The target is ribosomal protein L7Ae from Bacillaceae.

Target sequence: MTASFLSFLGLAARAGRVKTGDDTVLKEMRKGSLHLVIIASDASPNTQKKFRDKSSYYHVPMLIAKDRDSLGQAIGKHSRVIVGVTDKGFANKLISMLDD

Starting minibinder sequence: SEEKIAKKLAKIFKKNPSLKPAVMAFLASLIAKGGSPLTDEEFEAMHEFLVDEVVQNEGVPDGDKAEVKAFLRKALKYMLENKEEVLELLKNQ

Modelled complex:
Amino acid sequence: MTASFLSFLGLAARAGRVKTGDDTVLKEMRKGSLHLVIIASDASPNTQKKFRDKSSYYHVPMLIAKDRDSLGQAIGKHSRVIVGVTDKGFANKLISMLDD
Amino acid sequence: SEEKIAKKLAKIFKKNPSLKPAVMAFLASLIAKGGSPLTDEEFEAMHEFLVDEVVQNEGVPDGDKAEVKAFLRKALKYMLENKEEVLELLKNQ
Repeated sequence: MTASFLSFLGLAARAGRVKTGDDTVLKEMRKGSLHLVIIASDASPNTQKKFRDKSSYYHVPMLIAKDRDSLGQAIGKHSRVIVGVTDKGFANKLISMLDD
Repeated sequence: SEEKIAKKLAKIFKKNPSLKPAVMAFLASLIAKGGSPLTDEEFEAMHEFLVDEVVQNEGVPDGDKAEVKAFLRKALKYMLENKEEVLELLKNQ
């Protein structure tokens, strides 16, 4: 049985390797501590553009996936538009789950 | 035997050092107050993560993947039953 993207994101969150929020995720990105940014598919075009530009500049992979309610629920929070992953192993696995 | 599992785990972490931060953070979170037991889905997610990393890093042939999957399931159970010991092992490696 193949694990779901949202289940694995929740595992990363339990391990303390997830950050959320615009400013927090950008801070981790600038520090070189962020290895993936996930943007909810229902994020505004301005938010999507902002993070596409920032992720390109700092060379951080970006996924647009799921929706804010699903992302928030997966990490034990209310809705979340922006989710950053601070562990390269977890990030690489999450990327692989959506490249198929 | 548990002694054989622990020795094999030490070798796996030496060959796959990228696993150490993720596994250490994972085990530490389960020890912390307020940590809930893993669901079956979370267990399978962690098992799949370990398998994918080991298979990729060590170049495990298709014919050997089943044996690796089976061992890593036993190893994950061992780590969950011996969290503090495994954390110490990883810190001292």

All structures and binding effects described here are predicted by computation, and none has been measured in a laboratory.

## Round 1: E42D/D52L

Both mutations fall in helix 3 of the binder. E42 lies against target R14 and forms a salt bridge with it, while D52 forms a salt bridge with target K93.

The pair is predicted to be deleterious, and the starting design remains the current lead. The variant cannot be placed reliably on the target, so its contacts are unknown. Aspartate has a shorter reach than glutamate and leucine has no charge, so both salt bridges may suffer.

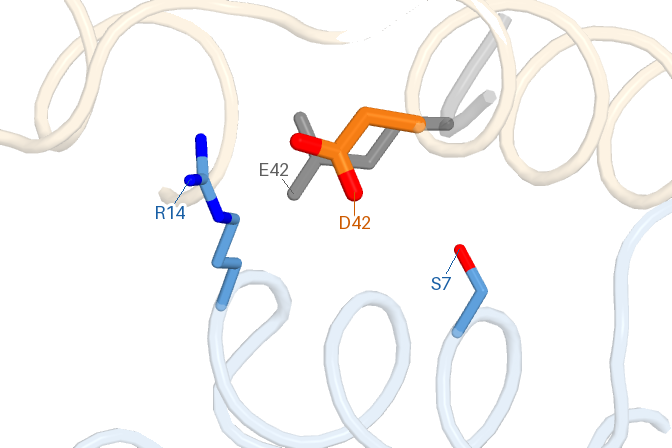
E42D near target S7 and R14, with the old side chain in gray, the new one in orange and target residues in blue. Each close-up shows one of several predicted models, with close polar atoms joined by dashes; the discussion ignores those that don't recur across predictions.

## Round 2: L30D/F49D

Binder L30, in helix 2, only grazes target R14. Binder F49, in helix 3, rests against target F8, G89 and K93.

This variant ranks worse than the current lead and is dropped. Again, no dependable binding mode emerges. A plausible cause is that aspartate at 49 puts a small, charged group on a largely nonpolar surface, though L30D may contribute.

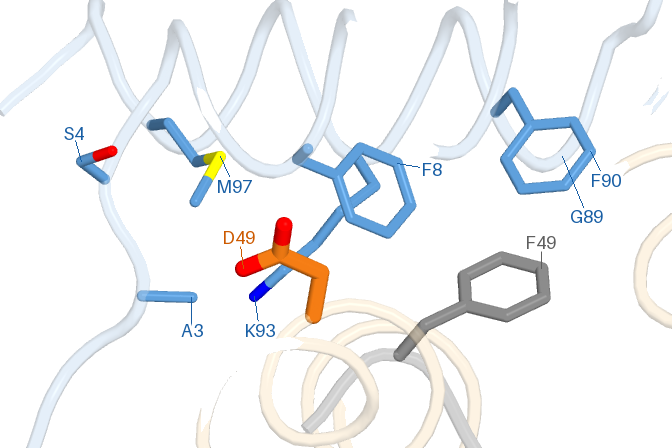
F49D among target F8, G89, F90 and K93, with the variant superimposed on the earlier design's pose.

## Round 3: A22S/A75G

In helix 2, binder A22 touches the ring of target F90. Binder A75, in helix 4, has no persistent contact with the target.

The modelled interface improves greatly, and the variant becomes the current lead. S22 keeps the F90 contact and adds a hydrogen bond to target D87, while binder E42 now also touches target L11. Serine probably suits this spot because it supplies a hydroxyl with little extra bulk. G75 stays off the interface, but an indirect effect cannot be excluded.

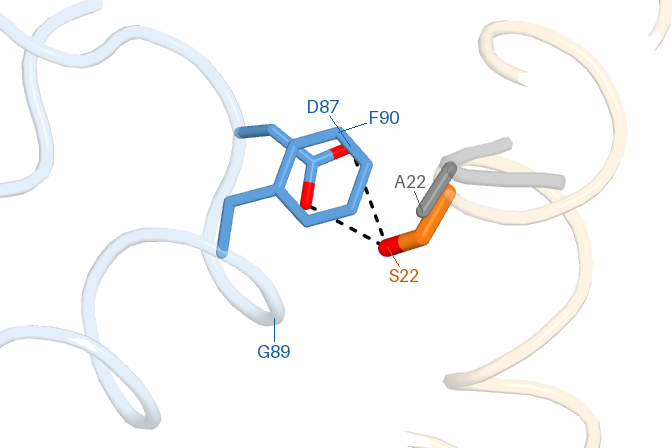
A22S beside target D87, G89 and F90.

## Round 4: S36A/E48S

Binder S36, in the loop between helices 2 and 3, hydrogen-bonds to target R14 through its backbone. Binder E48, in helix 3, lies along target K93 and forms a salt bridge with it.

The variant comes out behind in the prediction and is not kept. A36 retains the backbone bond, which needs no particular side chain. S48 still hydrogen-bonds to K93, but the charge pairing and packing are gone, which is the likelier cost.

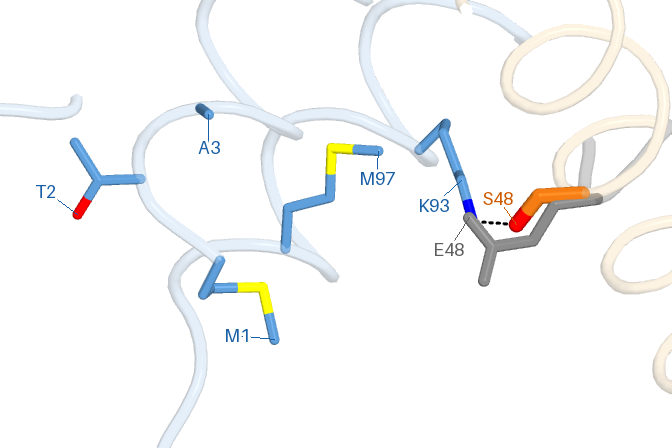
E48S with target A3, K93 and M97.

## Round 5: L30I/F49L

In the current lead, binder L30 still just brushes target R14, and binder F49 contacts target F8, G89, F90 and K93.

The design is predicted to bind much more weakly, so the lead stands. I30 makes no lasting contact, and L49 keeps F8, G89 and F90 but loses K93. Other contacts shift too: binder S22 leaves F90, and binder S36 loses its backbone bond to R14. Leucine is hydrophobic, but it may not fill this site as a broad, flat ring does.

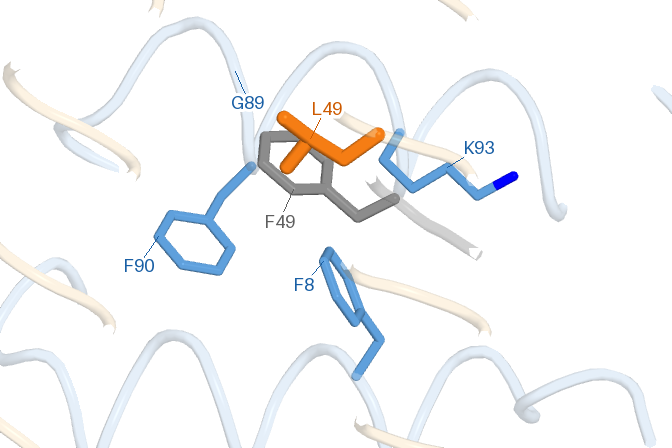
F49L with target F8, G89, F90 and K93.

## Round 6: S18D/F26L

Both positions lie in binder helix 2. S18 has no regular partner on the target, whereas F26 sits against target L11.

These mutations are predicted to be beneficial and are carried forward in a new lead. L26 touches both L11 and A15 of the target, although binder E42 gives up its L11 contact. The smaller side chain may settle more easily against this patch. D18 makes no consistent contact, and its share of the gain is unknown.

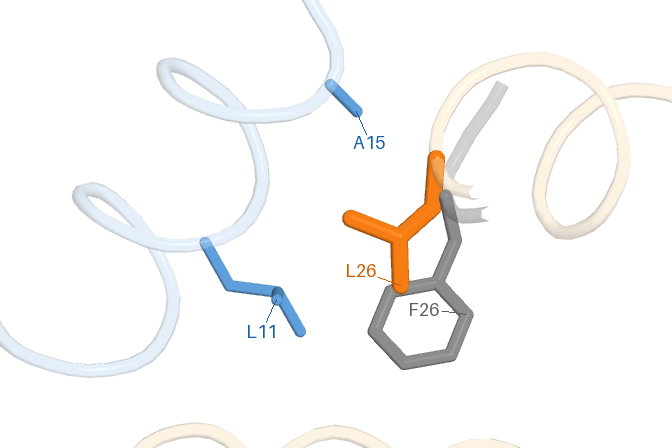
F26L next to target L11 and A15.

## Round 7: L30Y/P37W

Binder L30 is at the fringe of target R14. Binder P37, in the loop, hydrogen-bonds to that arginine through its backbone.

The modelled interface deteriorates sharply, and the variant is discarded. W37 keeps the backbone bond and lies against R14, while Y30 finds no stable partner. Binder S36, however, loses its hydrogen bonds to R14, and binder E48 no longer lies along target K93. The large rings may disturb the fit around the arginine.

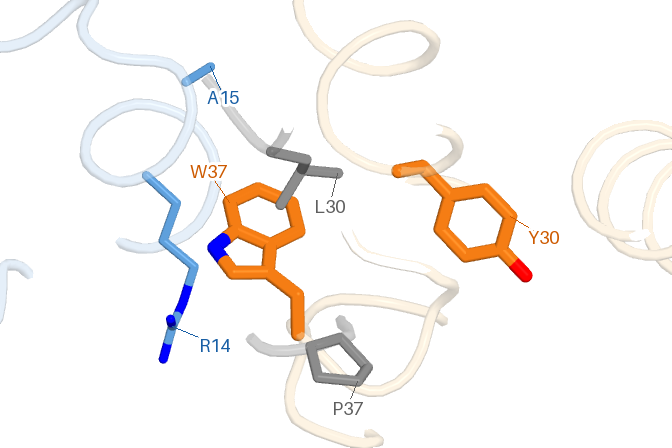
P37W and L30Y around target R14 and A15.

## Round 8: E44D/F49L

In helix 3, binder E44 makes only glancing contact with target M1. Binder F49 spans target F8, G89, F90 and K93.

The variant ranks far worse than the current lead. D44 has no sustained contact, and L49 reaches only F8 and F90. Binder E42 picks up target L11 and binder A45 picks up F8, without making up the loss. F49L has now fared badly with different partner mutations, which points toward the missing ring without isolating it.

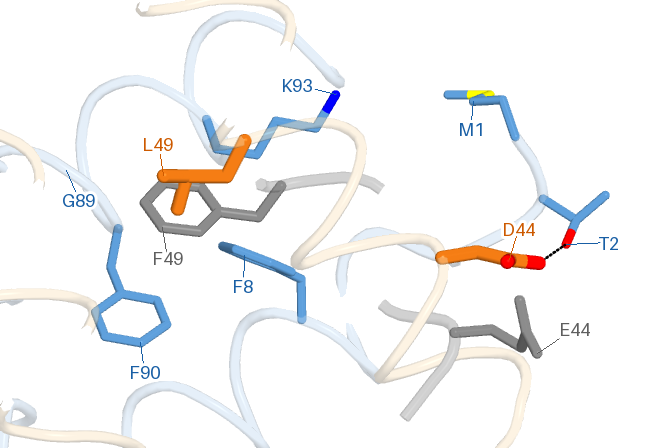
F49L and E44D with target M1, F8, G89, F90 and K93.

## Round 9: A25L/F49I

Binder A25, in helix 2, touches target R17. Binder F49 occupies its site by target F8, G89, F90 and K93.

The combination is predicted to be strongly deleterious and is set aside. No trustworthy complex is obtained, so any explanation is tentative. Isoleucine branches close to the backbone and cannot mimic a flat ring, and leucine at 25 may be too large for its space.

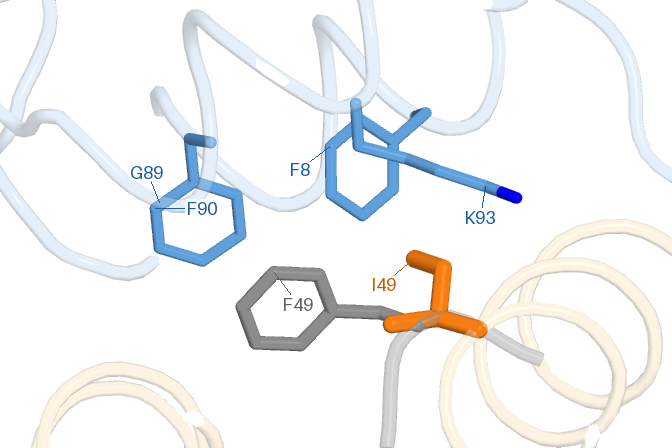
F49I with target F8, G89, F90 and K93.

## Round 10: S22I/S36D

Binder S22 hydrogen-bonds to target D87 and touches target F90. Binder S36 now bonds to target R14 through both backbone and side chain.

This design comes out far behind in the prediction, leaving the lead unchanged. I22 keeps F90 but has no hydroxyl for D87. D36 retains only the backbone bond and, despite its charge, forms no salt bridge with R14. Binder A25 also loses target R17, and binder L26 loses target A15, suggesting that the bulkier residue at 22 nudges helix 2.

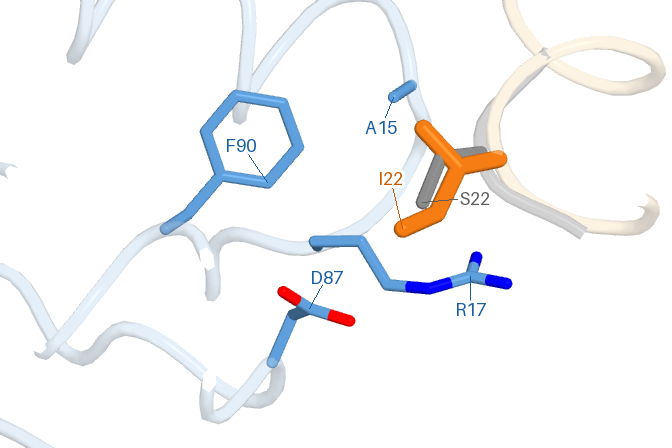
S22I near target R17, D87 and F90, with the old binder superimposed on the new pose.

## Round 11: S22Y/E41H

Binder S22 is the partner of target D87 and F90. Binder E41, in helix 3, rests against target S7.

Predicted binding is much weaker, and neither mutation is kept. Y22 lies against target G89 and F90 and hydrogen-bonds to the G89 backbone, but the D87 bond disappears. H41 hardly reaches S7. Binder A25 and L26 again lose target R17 and A15, respectively. A hydroxyl alone therefore seems insufficient at 22, where size probably matters too.

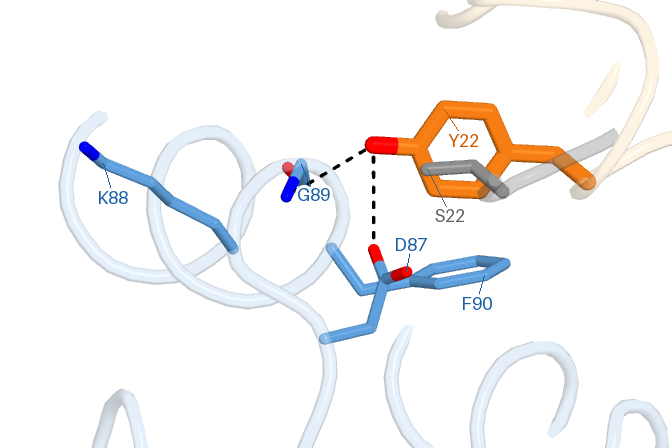
S22Y with target D87, K88, G89 and F90.

## Round 12: E48T/F49Q

In the current lead, binder E48 touches target T2 and K93, hydrogen-bonds to the backbone of target A3 and forms a salt bridge with K93. Its neighbor F49 covers target F8, G89, F90 and K93.

The variant ranks much worse and is rejected. Its position on the target is too uncertain to read contacts from. Threonine removes the charge and glutamine removes the aromatic surface, so the grip around K93 is probably undermined from both positions.

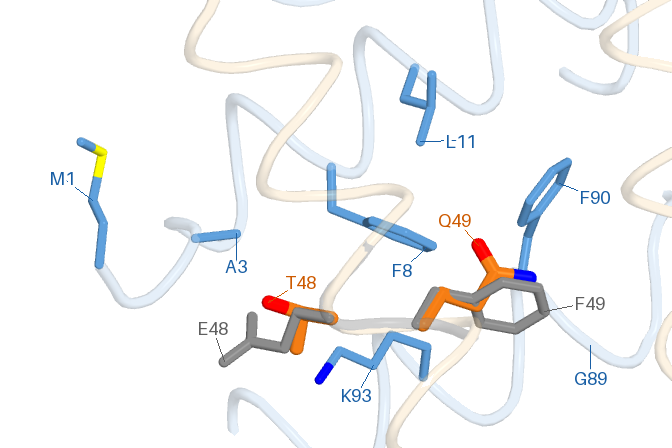
E48T and F49Q near target A3, F8, F90 and K93, with the variant overlaid on the earlier design's pose.

## Round 13: S36Y/E42L

Both binder residues engage target R14, S36 through hydrogen bonds and E42 through packing and a salt bridge.

The modelled interface deteriorates badly, so the current lead is retained. Y36 lies against R14 and hydrogen-bonds to it, but the backbone bond is lost. L42 touches target L11 instead of R14. That nonpolar contact seems a poor exchange for neutralizing the arginine's charge.

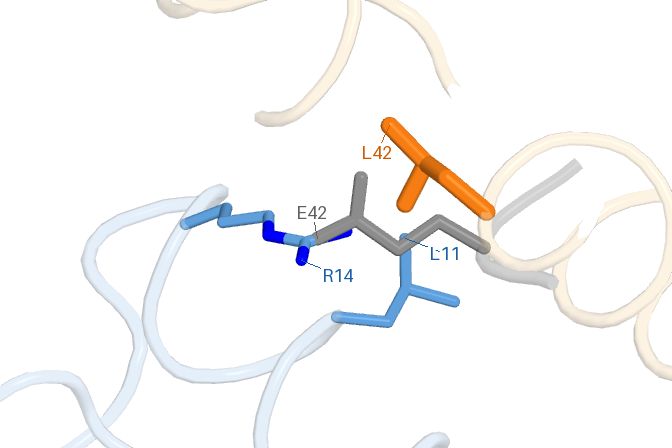
E42L beside target L11 and R14.

## Round 14: L38I/F49H

Binder L38, in the loop, lightly touches target L11 and R14. Binder F49 sits against target F8, G89, F90 and K93.

The pair is predicted to be highly deleterious and goes no further. The prediction does not settle on a credible complex. Histidine is aromatic but smaller and more polar than phenylalanine, so the site may need a ring that is also hydrophobic. An effect of L38I on the loop remains possible.

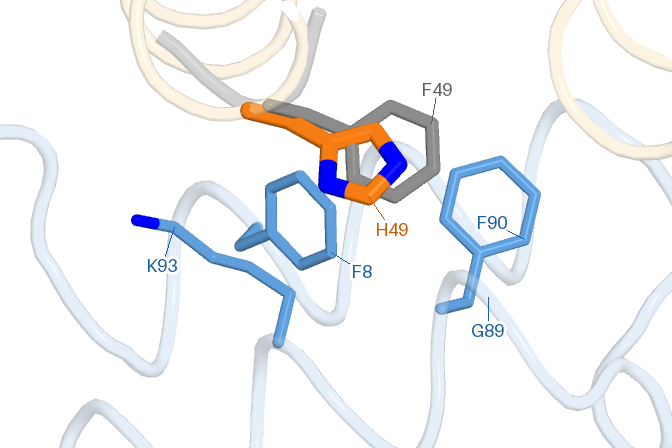
F49H with target F8, G89, F90 and K93.

## Round 15: P37T/A45L

Binder P37 has a backbone hydrogen bond to target R14. Binder A45, in helix 3, only skims target A3, F8 and L11.

The variant comes out ahead in the prediction and takes over as the current lead. T37 preserves the backbone bond, L45 nestles against target S7 and F8, and binder E42 regains target L11. Leucine probably fills space that alanine left open, though T37 may also help. Binder S36 loses its bonds to R14 and binder E48 its bond to A3, so these appear dispensable here.

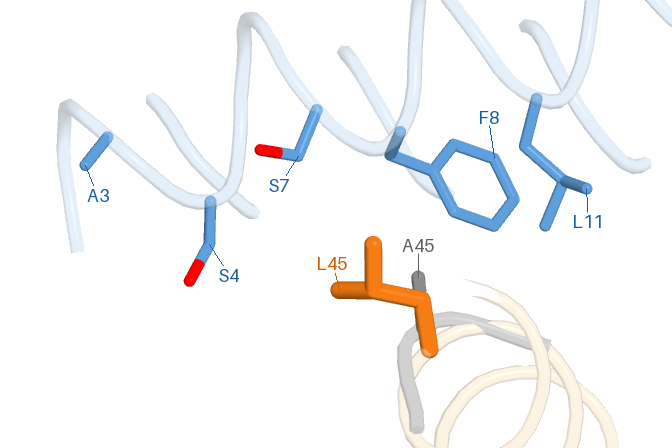
A45L with target A3, S4, S7, F8 and L11.

## Round 16: D18E/E42K

Binder D18 has no consistent target contact. Binder E42 touches target L11 and R14 and forms a salt bridge with the latter.

The design is predicted to bind far more weakly and is not adopted. E18 gains a salt bridge with target K88, but K42 keeps only L11. Binder K33 now sits close to the like-charged R14, and binder S22 loses a backbone bond to target D87. Reversing the charge beside R14 probably outweighs the new ion pair.

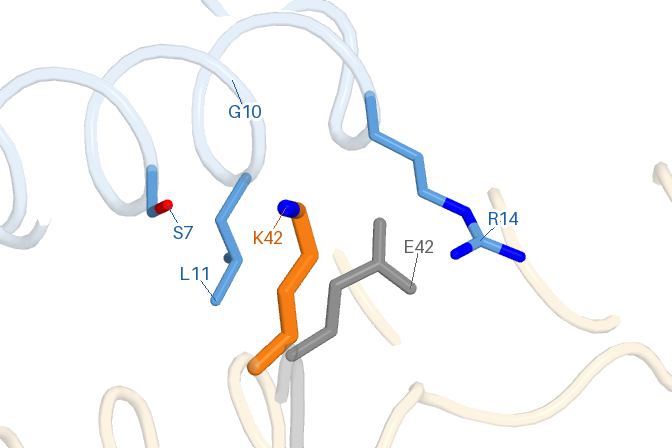
E42K near target S7, G10, L11 and R14.

## Round 17: L38Y/D52K

Binder L38 makes marginal contact with target L11 and R14. Binder D52 forms a salt bridge with target K93.

The variant ranks far worse, and the lead holds. Y38 contacts L11 and R14 more fully, and binder D18 pairs with target K88. However, K52 merely brushes target K93, S96 and D100, binder S22 loses its backbone bond to target D87, and binder S29 leaves target A15. Replacing the acidic partner of K93 with another lysine is a likely cost, although tyrosine may also shift the fit.

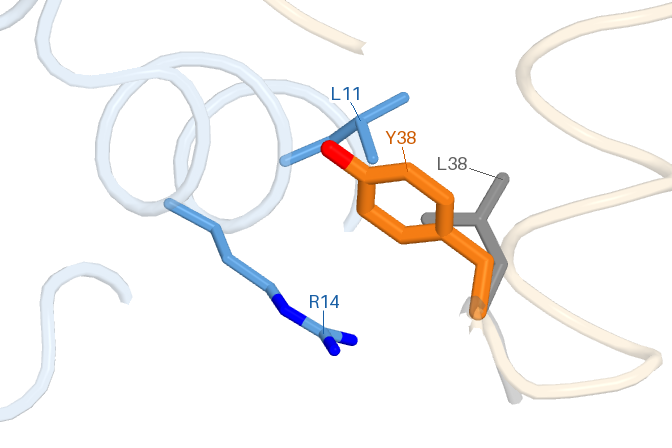
L38Y beside target L11 and R14.

## The resulting design

The best design is the lead from round 15, which carries S18D/A22S/F26L/P37T/A45L/A75G. It ranks far better than the start, and its interface is predicted with confidence.

Final sequence: SEEKIAKKLAKIFKKNPDLKPSVMALLASLIAKGGSTLTDEEFELMHEFLVDEVVQNEGVPDGDKAEVKAFLRKGLKYMLENKEEVLELLKNQ

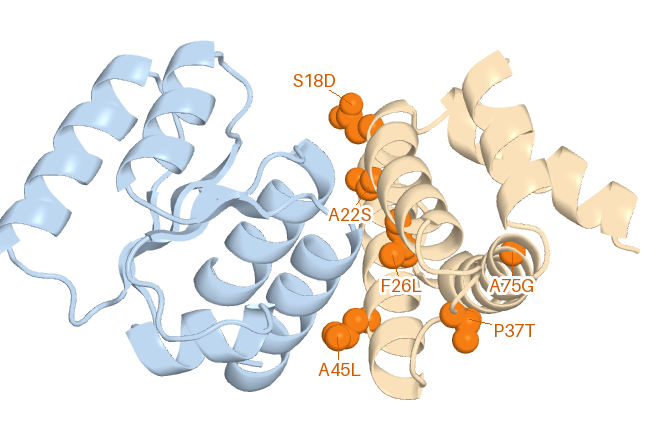
The whole final complex, with the target in pale blue, the binder in pale orange and the side chains that differ from the start as orange spheres.

## What this target wants from a binder

Because mutations came in pairs, the preferences at single positions are inferences.

The predictions favor a hydrophobic center with side chains sized to each site. Binder F49 covers target F8, G89, F90 and K93, and every variant replacing it ranks worse. Leucine suits binder position 45, against target S7 and F8, and position 26, against target L11 and A15. Binder M46 adds to the packing on L11.

Around this center, the predictions favor acidic partners for the target's basic residues: binder E42 for R14, and binder E48 and D52 for K93. R14 is also held by binder S29, which bonds to its backbone, and by the backbone of binder residue 37. Binder position 22 does best with a small, polar serine that bonds to target D87 while touching F90. At the edges, binder A25 meets target R17, and binder E41 hydrogen-bonds to target S7.

The predictions argue against giving up phenylalanine at 49, enlarging residue 22, removing or reversing the acidic charges at 42, 48 and 52, and putting large aromatic residues into the loop at 36 to 38. New contacts tend not to pay off when they come at the expense of the central packing or these salt bridges.